User: The target is nitrogen regulatory protein P-II.

Target sequence: MKLVTAVLPPHRVPDVMRALQSFGVRGVTVTEVQGYTPKRVRVEIYRGAEYRVDLSPRLRLDVLTLDFDAADLVRVIRAAGARGTGGGVVWVTPVEEVVRIRTRERGPDAV

Starting minibinder: GDIDIVADLANGHIFILEKVPELNVLVVMKAQRIEEDGKVFWKGTVYLYDLDEEDYSLQAKFPPVDTPEEVLEAYKEVSREALEEFKKLR

Model: Every structure and outcome here is a model's prediction, with no binding measurements behind it.

User: Would N11Q with Q32K hurt the binder's grip on the target?

Model: Yes, it is predicted to weaken binding, so the starting sequence remains the working design. In a binder loop, Q11 keeps the backbone hydrogen bond to target R26 and also reaches G27 and V28. On strand 3, K32 loses a faint contact with target V30. These changes don't readily explain the decline.

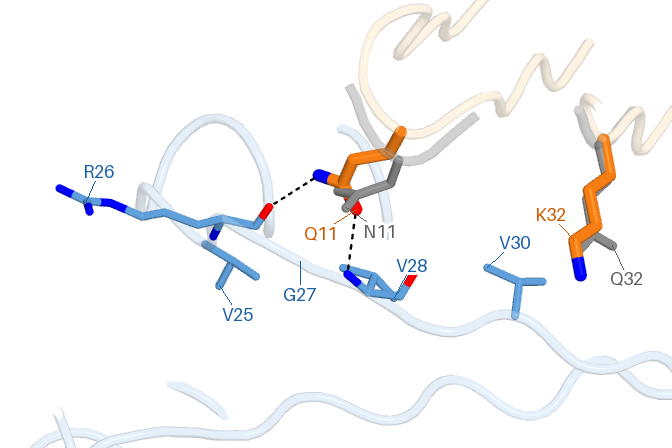
N11Q and Q32K near target R26, G27, V28 and V30, with old side chains gray, new ones orange and target residues blue. In every panel, a dashed line is a polar contact in that particular model; the discussion ignores those that don't recur across predictions.

User: Is D4K with I5V an improvement or a regression over the working design?

Model: Neither; it is predicted to perform on par and isn't kept. On binder strand 1, D4 forms a salt bridge with target R18 while sitting near the like-charged D15. Lysine reverses this, pairing with D15 beside R18, so one attraction may simply replace another. Position 5 only grazes R18 either way.

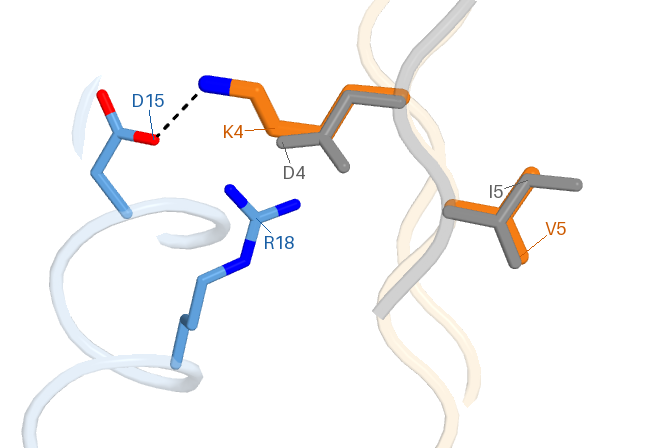
D4K and I5V beside target D15 and R18.

User: Choose one label for D55E with A60D: beneficial, detrimental or neutral.

Model: Beneficial, by prediction, and this becomes the working design. In a binder loop, the longer E55 reaches target R40, where D55 had no lasting contact. Position 60, on strand 5, has none before or after. The pose also shifts, so neither mutation can take the credit alone.

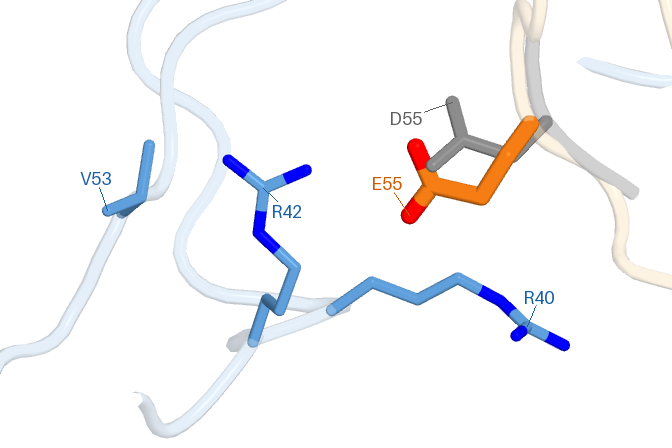
D55E with target R40, R42 and V53.

User: Rate F15Y with Y49M as positive, negative or null for affinity.

Model: Strongly negative, most likely, and the model can't place the binder reliably. F15, on binder strand 2, was nestled among target V13, P14, M17 and V30, while Y49 on strand 4 lay against target H11. A hydroxyl may be unwelcome in that greasy patch, or H11 may miss the aromatic ring.

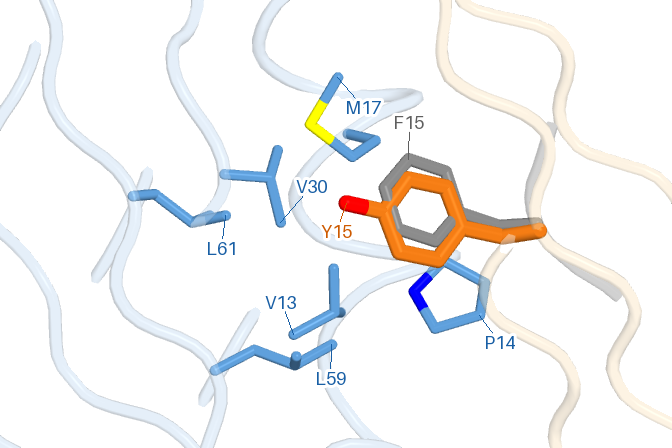
F15Y overlaid on the earlier pose, among target V13, P14, M17 and V30.

User: Would A7L with E53D loosen the binder's hold?

Model: No, predicted binding holds steady, and the working design stays as it is. Binder residue 7 hydrogen-bonds to target Q21 through the backbone, which leucine can do as well as alanine. The shorter D53 loses a backbone hydrogen bond to target R40, and binder Y47 replaces K30 as a partner for target E32, with no evident net effect.

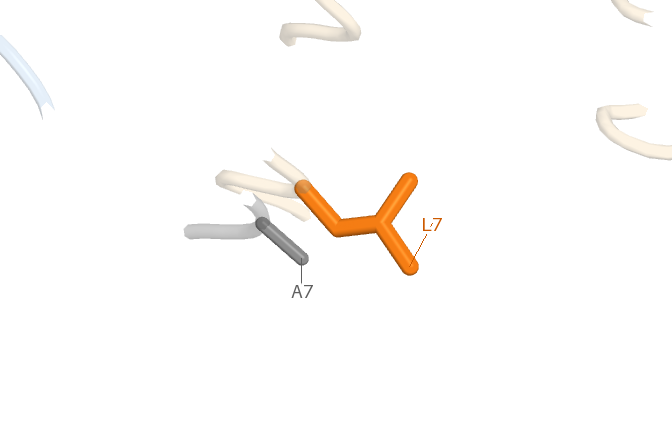
A7L, with no target residue close enough to be drawn.

User: In terms of binding, is V28A an improvement or a regression?

Model: A predicted improvement, and it joins the working design. On binder strand 3, alanine still touches target P10 and H11, as valine did. Binder L17 now reaches H11 too, and Y56 reaches target P9. The smaller side chain probably lets its neighbors settle around the start of the target helix.

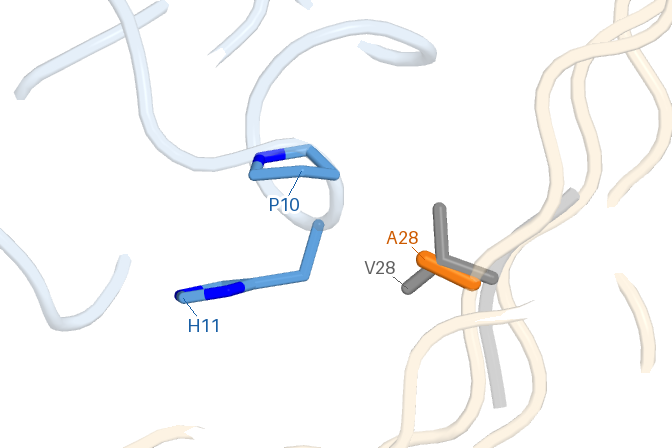
V28A against target P10 and H11.

User: Is L17F with L51H beneficial, detrimental or neutral?

Model: Highly detrimental in the prediction. On binder strand 2, F17 meets the same target residues as leucine, H11 and P14, while H51 in a loop keeps little of leucine's contact with target T85. The bulkier ring may crowd the helix, though the weakened loop contact could also matter.

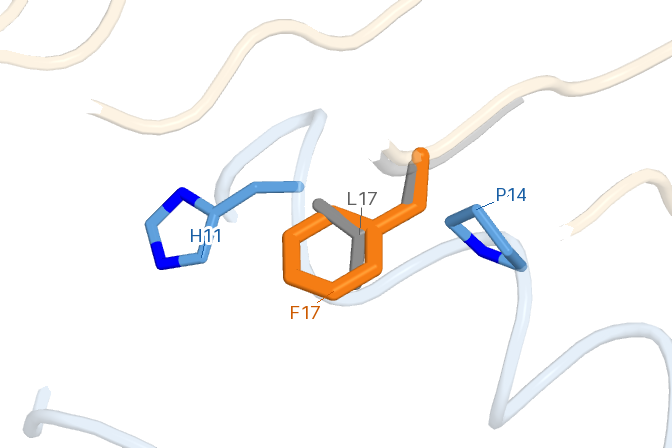
L17F beside target H11 and P14.

User: How does V6F with Y56L rate for affinity: positive, negative or null?

Model: Very negative, most likely, with no dependable binding arrangement. Binder V6 fitted against target P14, M17 and R18, where phenylalanine may be too large. Binder Y56, in a loop, touched target P9, P10 and P57 and hydrogen-bonded to both the backbone and side chain of H11. Leucine has neither its ring nor its hydroxyl. Either mutation could be responsible.

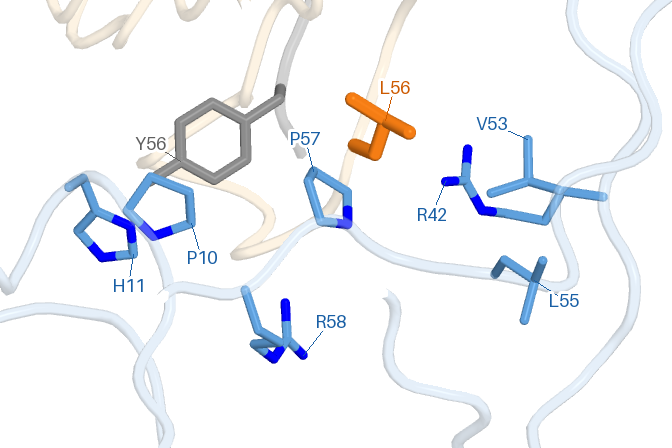
Y56L near target P10, H11 and P57.

User: Would Y47L hurt the binder's grip?

Model: Yes, it is expected to weaken binding greatly. On binder strand 4, leucine still touches target P10 and P57, but other contacts disappear: binder A28 with P10, K30 with target E32, and D8 with target M17. Tyrosine's broad ring seems to support the surrounding fit in a way that leucine cannot.

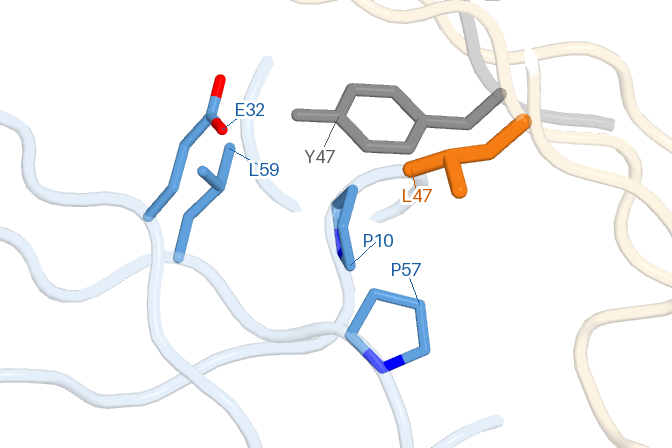
Y47L among target P10, E32, P57 and L59.

User: Does D4N improve on the working design or fall behind it?

Model: It falls far behind in predicted binding. Asparagine is about the size of aspartate but uncharged, so the salt bridge to target R18 dwindles to a glancing contact. Relief from the like-charged target D15 apparently doesn't compensate. Since lysine was tolerated, the position may need a charge that can pair with one of those two residues.

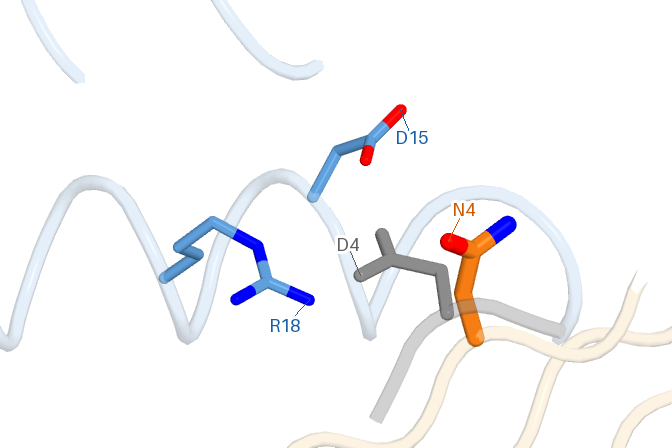
D4N beside target D15 and R18.

User: Which label fits D4F: beneficial, detrimental or neutral?

Model: Severely detrimental, according to the model, which finds no convincing placement for the binder. Phenylalanine removes the salt bridge and brings a hydrophobic ring to a spot flanked by target D15 and R18. That fits the idea that this site favors a charged partner.

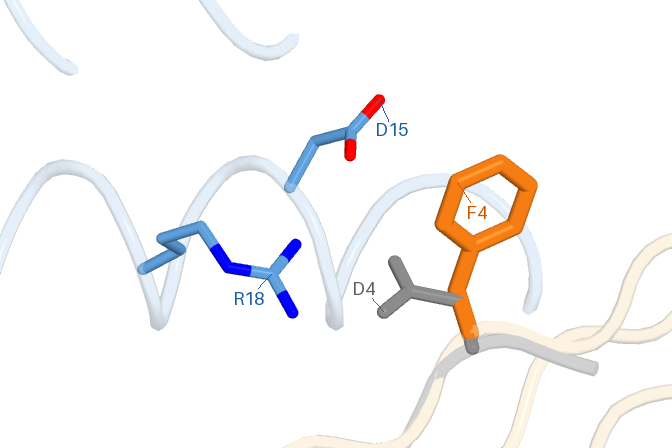
D4F overlaid on the earlier pose, beside target D15 and R18.

User: Rate K30Q as positive, negative or null for affinity.

Model: Null, most likely, so it isn't adopted. On binder strand 3, glutamine gives up lysine's salt bridge to target E32 and its contact with target V30, but still lies against E32 and L59. Binder Y47 gains a hydrogen bond to E32, which may help explain why the charge is dispensable.

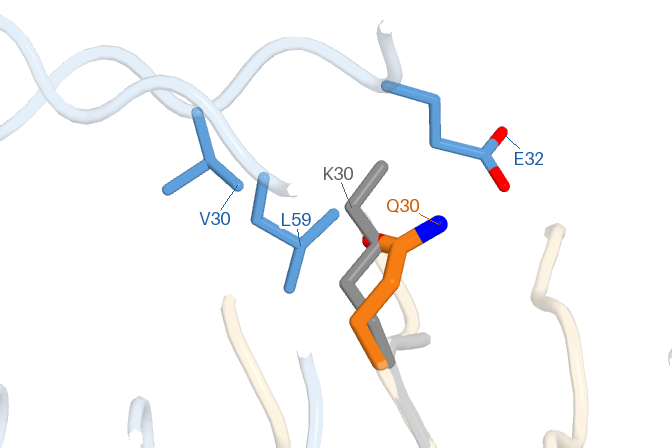
K30Q with target V30, E32 and L59.

User: Would I16P weaken the binder's hold on the target?

Model: Yes, drastically, in a prediction that yields no trustworthy pose. Binder I16 only skims target P14, but it sits on strand 2 between F15 and L17, which both press on the target helix. Proline lacks the backbone NH used in sheet hydrogen bonding, so it probably distorts the strand that presents them.

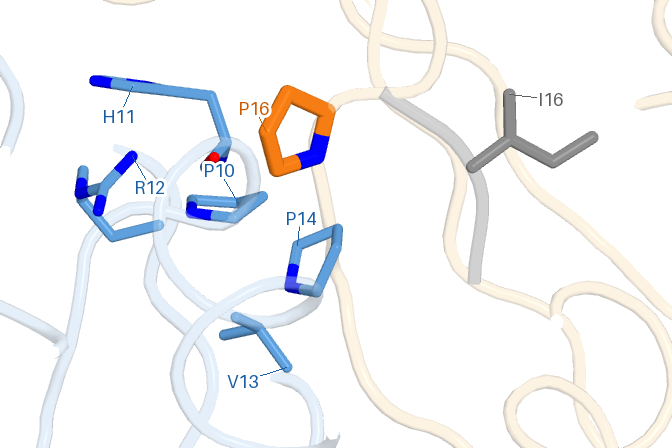
I16P overlaid on the earlier pose, near target P10 to P14.

User: Is F15L with L51E an improvement or a regression?

Model: A predicted regression. Binder L15 still meets target V13, P14 and M17 but falls short of V30, and E51 loses leucine's contact with target T85. Leucine may underfill the patch that phenylalanine spans, although this step can't separate the two losses.

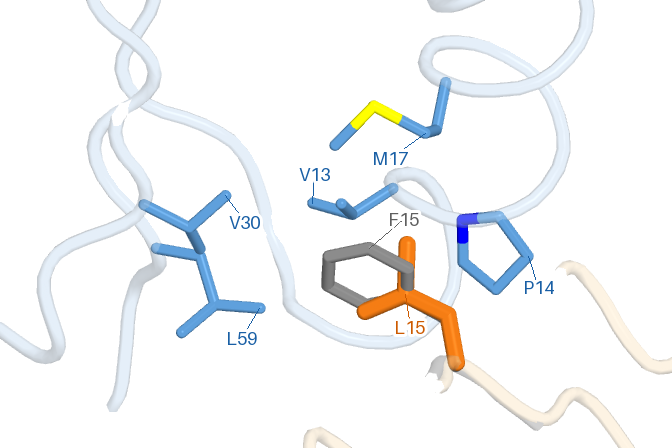
F15L among target V13, P14, M17, V30 and L59.

User: Choose a label for K30F with S57P: beneficial, detrimental or neutral.

Model: Beneficial in the model, and both mutations enter the working design. Binder F30 gives up the salt bridge but covers target V30, E32 and L59, while binder Y47 hydrogen-bonds to E32. A ring plausibly suits that partly hydrophobic strand surface. The binder's new P57 merely brushes target E44 but might stiffen its loop, so the credit can't be assigned.

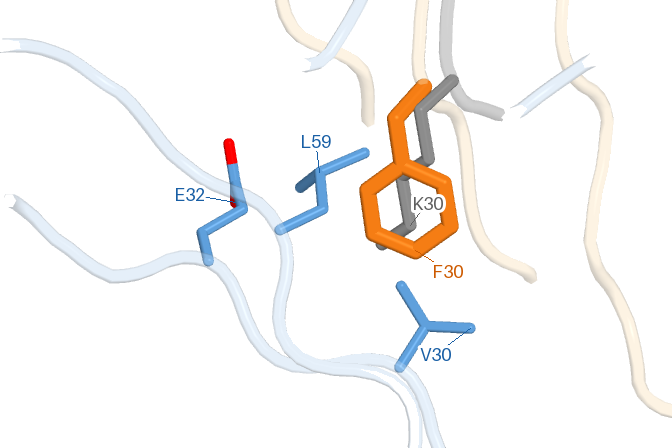
K30F against target V30, E32 and L59.

User: Is L26R with E55Q positive, negative or null for affinity?

Model: Null, most likely, and it isn't carried forward. On binder strand 3, arginine lies against target H11 as leucine did. Binder E55 has by now formed salt bridges with target R40 and R42, and glutamine loses them, but also escapes the like charge of target E44. Those effects may offset each other.

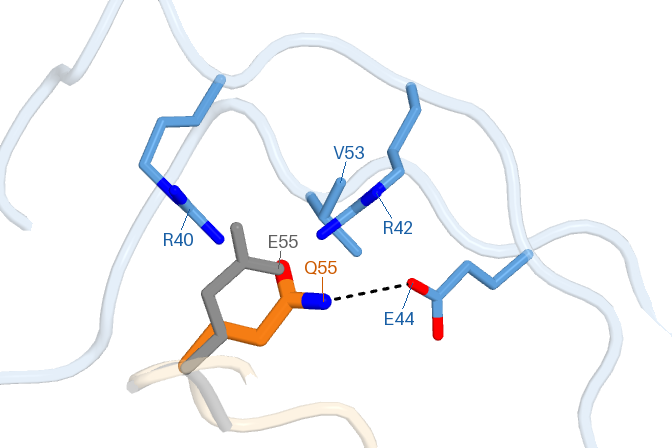
E55Q near target R40, R42 and E44.

User: Would F15I with F30V hurt the binder's grip?

Model: Yes, predicted binding drops sharply. Binder I15 retains target P14 and M17 but loses V13 and V30. Valine at binder position 30 reaches only target L59, and binder Y47 loses its hydrogen bond to target E32. Both rings had covered target V30, and the smaller, branched replacements probably leave that patch underfilled.

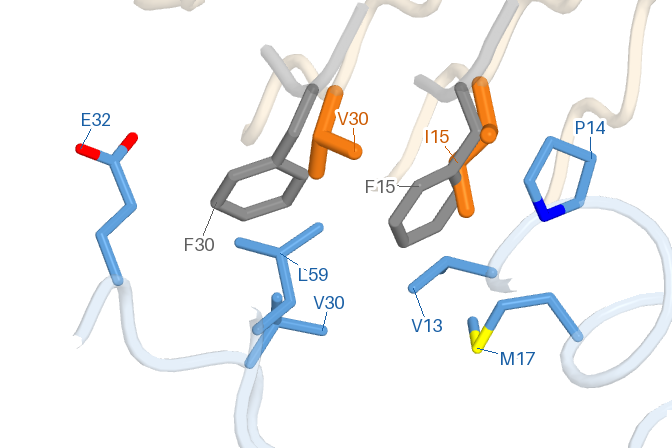
F15I and F30V with target V13, P14, M17, V30, E32 and L59.

User: In terms of binding, is E55V with E81R an improvement or a regression?

Model: Neither; it is computed to be on par, leaving the working design unchanged. Binder V55 trades the salt bridges for a slight touch on target R40, again suggesting that they add little overall. Position 81, on the binder's helix, has no persistent target contact with either charge.

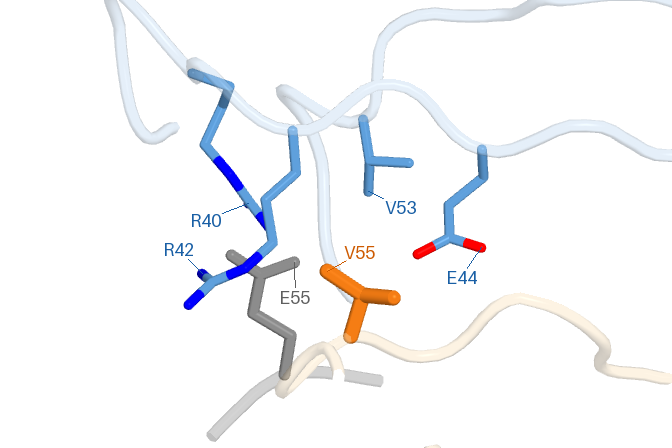
E55V near target R40, R42 and E44.

User: Would you label E55Y with Y56R beneficial, detrimental or neutral?

Model: Detrimental, as modelled. Binder Y55 rests on target S56 instead of pairing with the arginines. Binder R56 gains a salt bridge to target E44 but gives up tyrosine's hydrogen bonds to H11 and its contacts with target P9, P10 and P57. Position 55 has tolerated other changes, so losing Y56 is the likelier cause, though it isn't isolated.

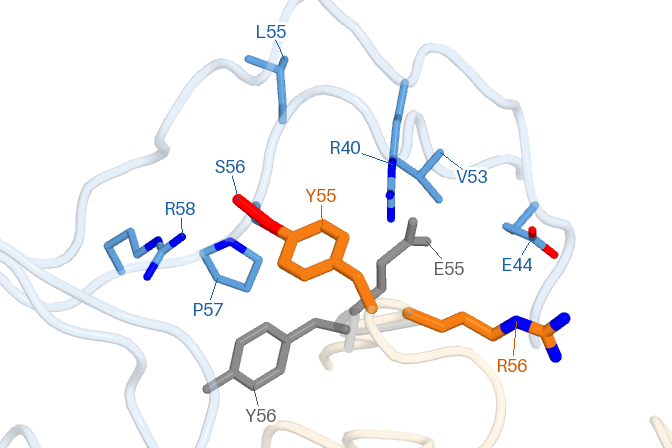
E55Y and Y56R near target R40, E44, S56 and P57.

User: Which design comes out best, and what does this target want from a binder?

Model: The best carries V28A, K30F, D55E, S57P and A60D. It is predicted to bind far better than the start, with a confidently modelled interface in which binder D60 now pairs with target R47.

Final sequence: GDIDIVADLANGHIFILEKVPELNVLVAMFAQRIEEDGKVFWKGTVYLYDLDEEEYPLQDKFPPVDTPEEVLEAYKEVSREALEEFKKLR

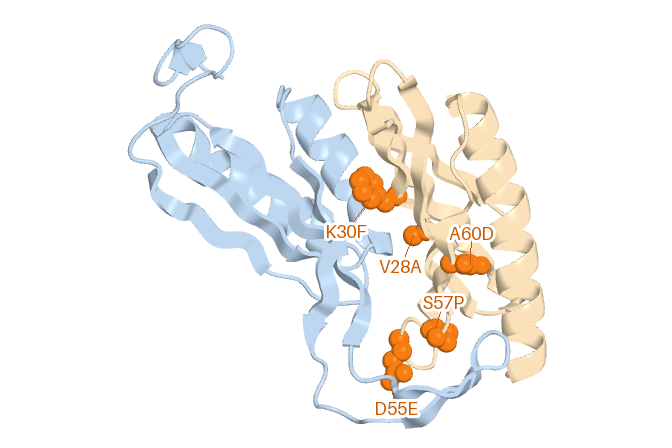
The final complex, with the target pale blue, the binder pale orange and side chains that differ from the start as orange spheres.

The predictions favor a binder sheet that fits closely over the target's P10 to R18 helix and the strand surface around V30 and L59. They favor aromatic binder residues at the center: F15 and F30 over the hydrophobic patch, Y47 against the target's prolines and E32, and Y56 hydrogen-bonding to H11. Support is clearest for Y47, since the others changed only alongside second mutations, apart from the neutral K30Q. Beside target P10 and H11, a small alanine suits binder position 28, and position 4 appears to need a charge to pair with target R18 or D15. Binder positions 7, 26 and 55 look more forgiving.

The predictions argue against proline within strand 2, an uncharged residue at 4 and leucine at 47. More tentatively, they disfavor replacing the central rings with smaller aliphatic side chains, adding bulk at 6 or 17, and putting polar residues in place of L51.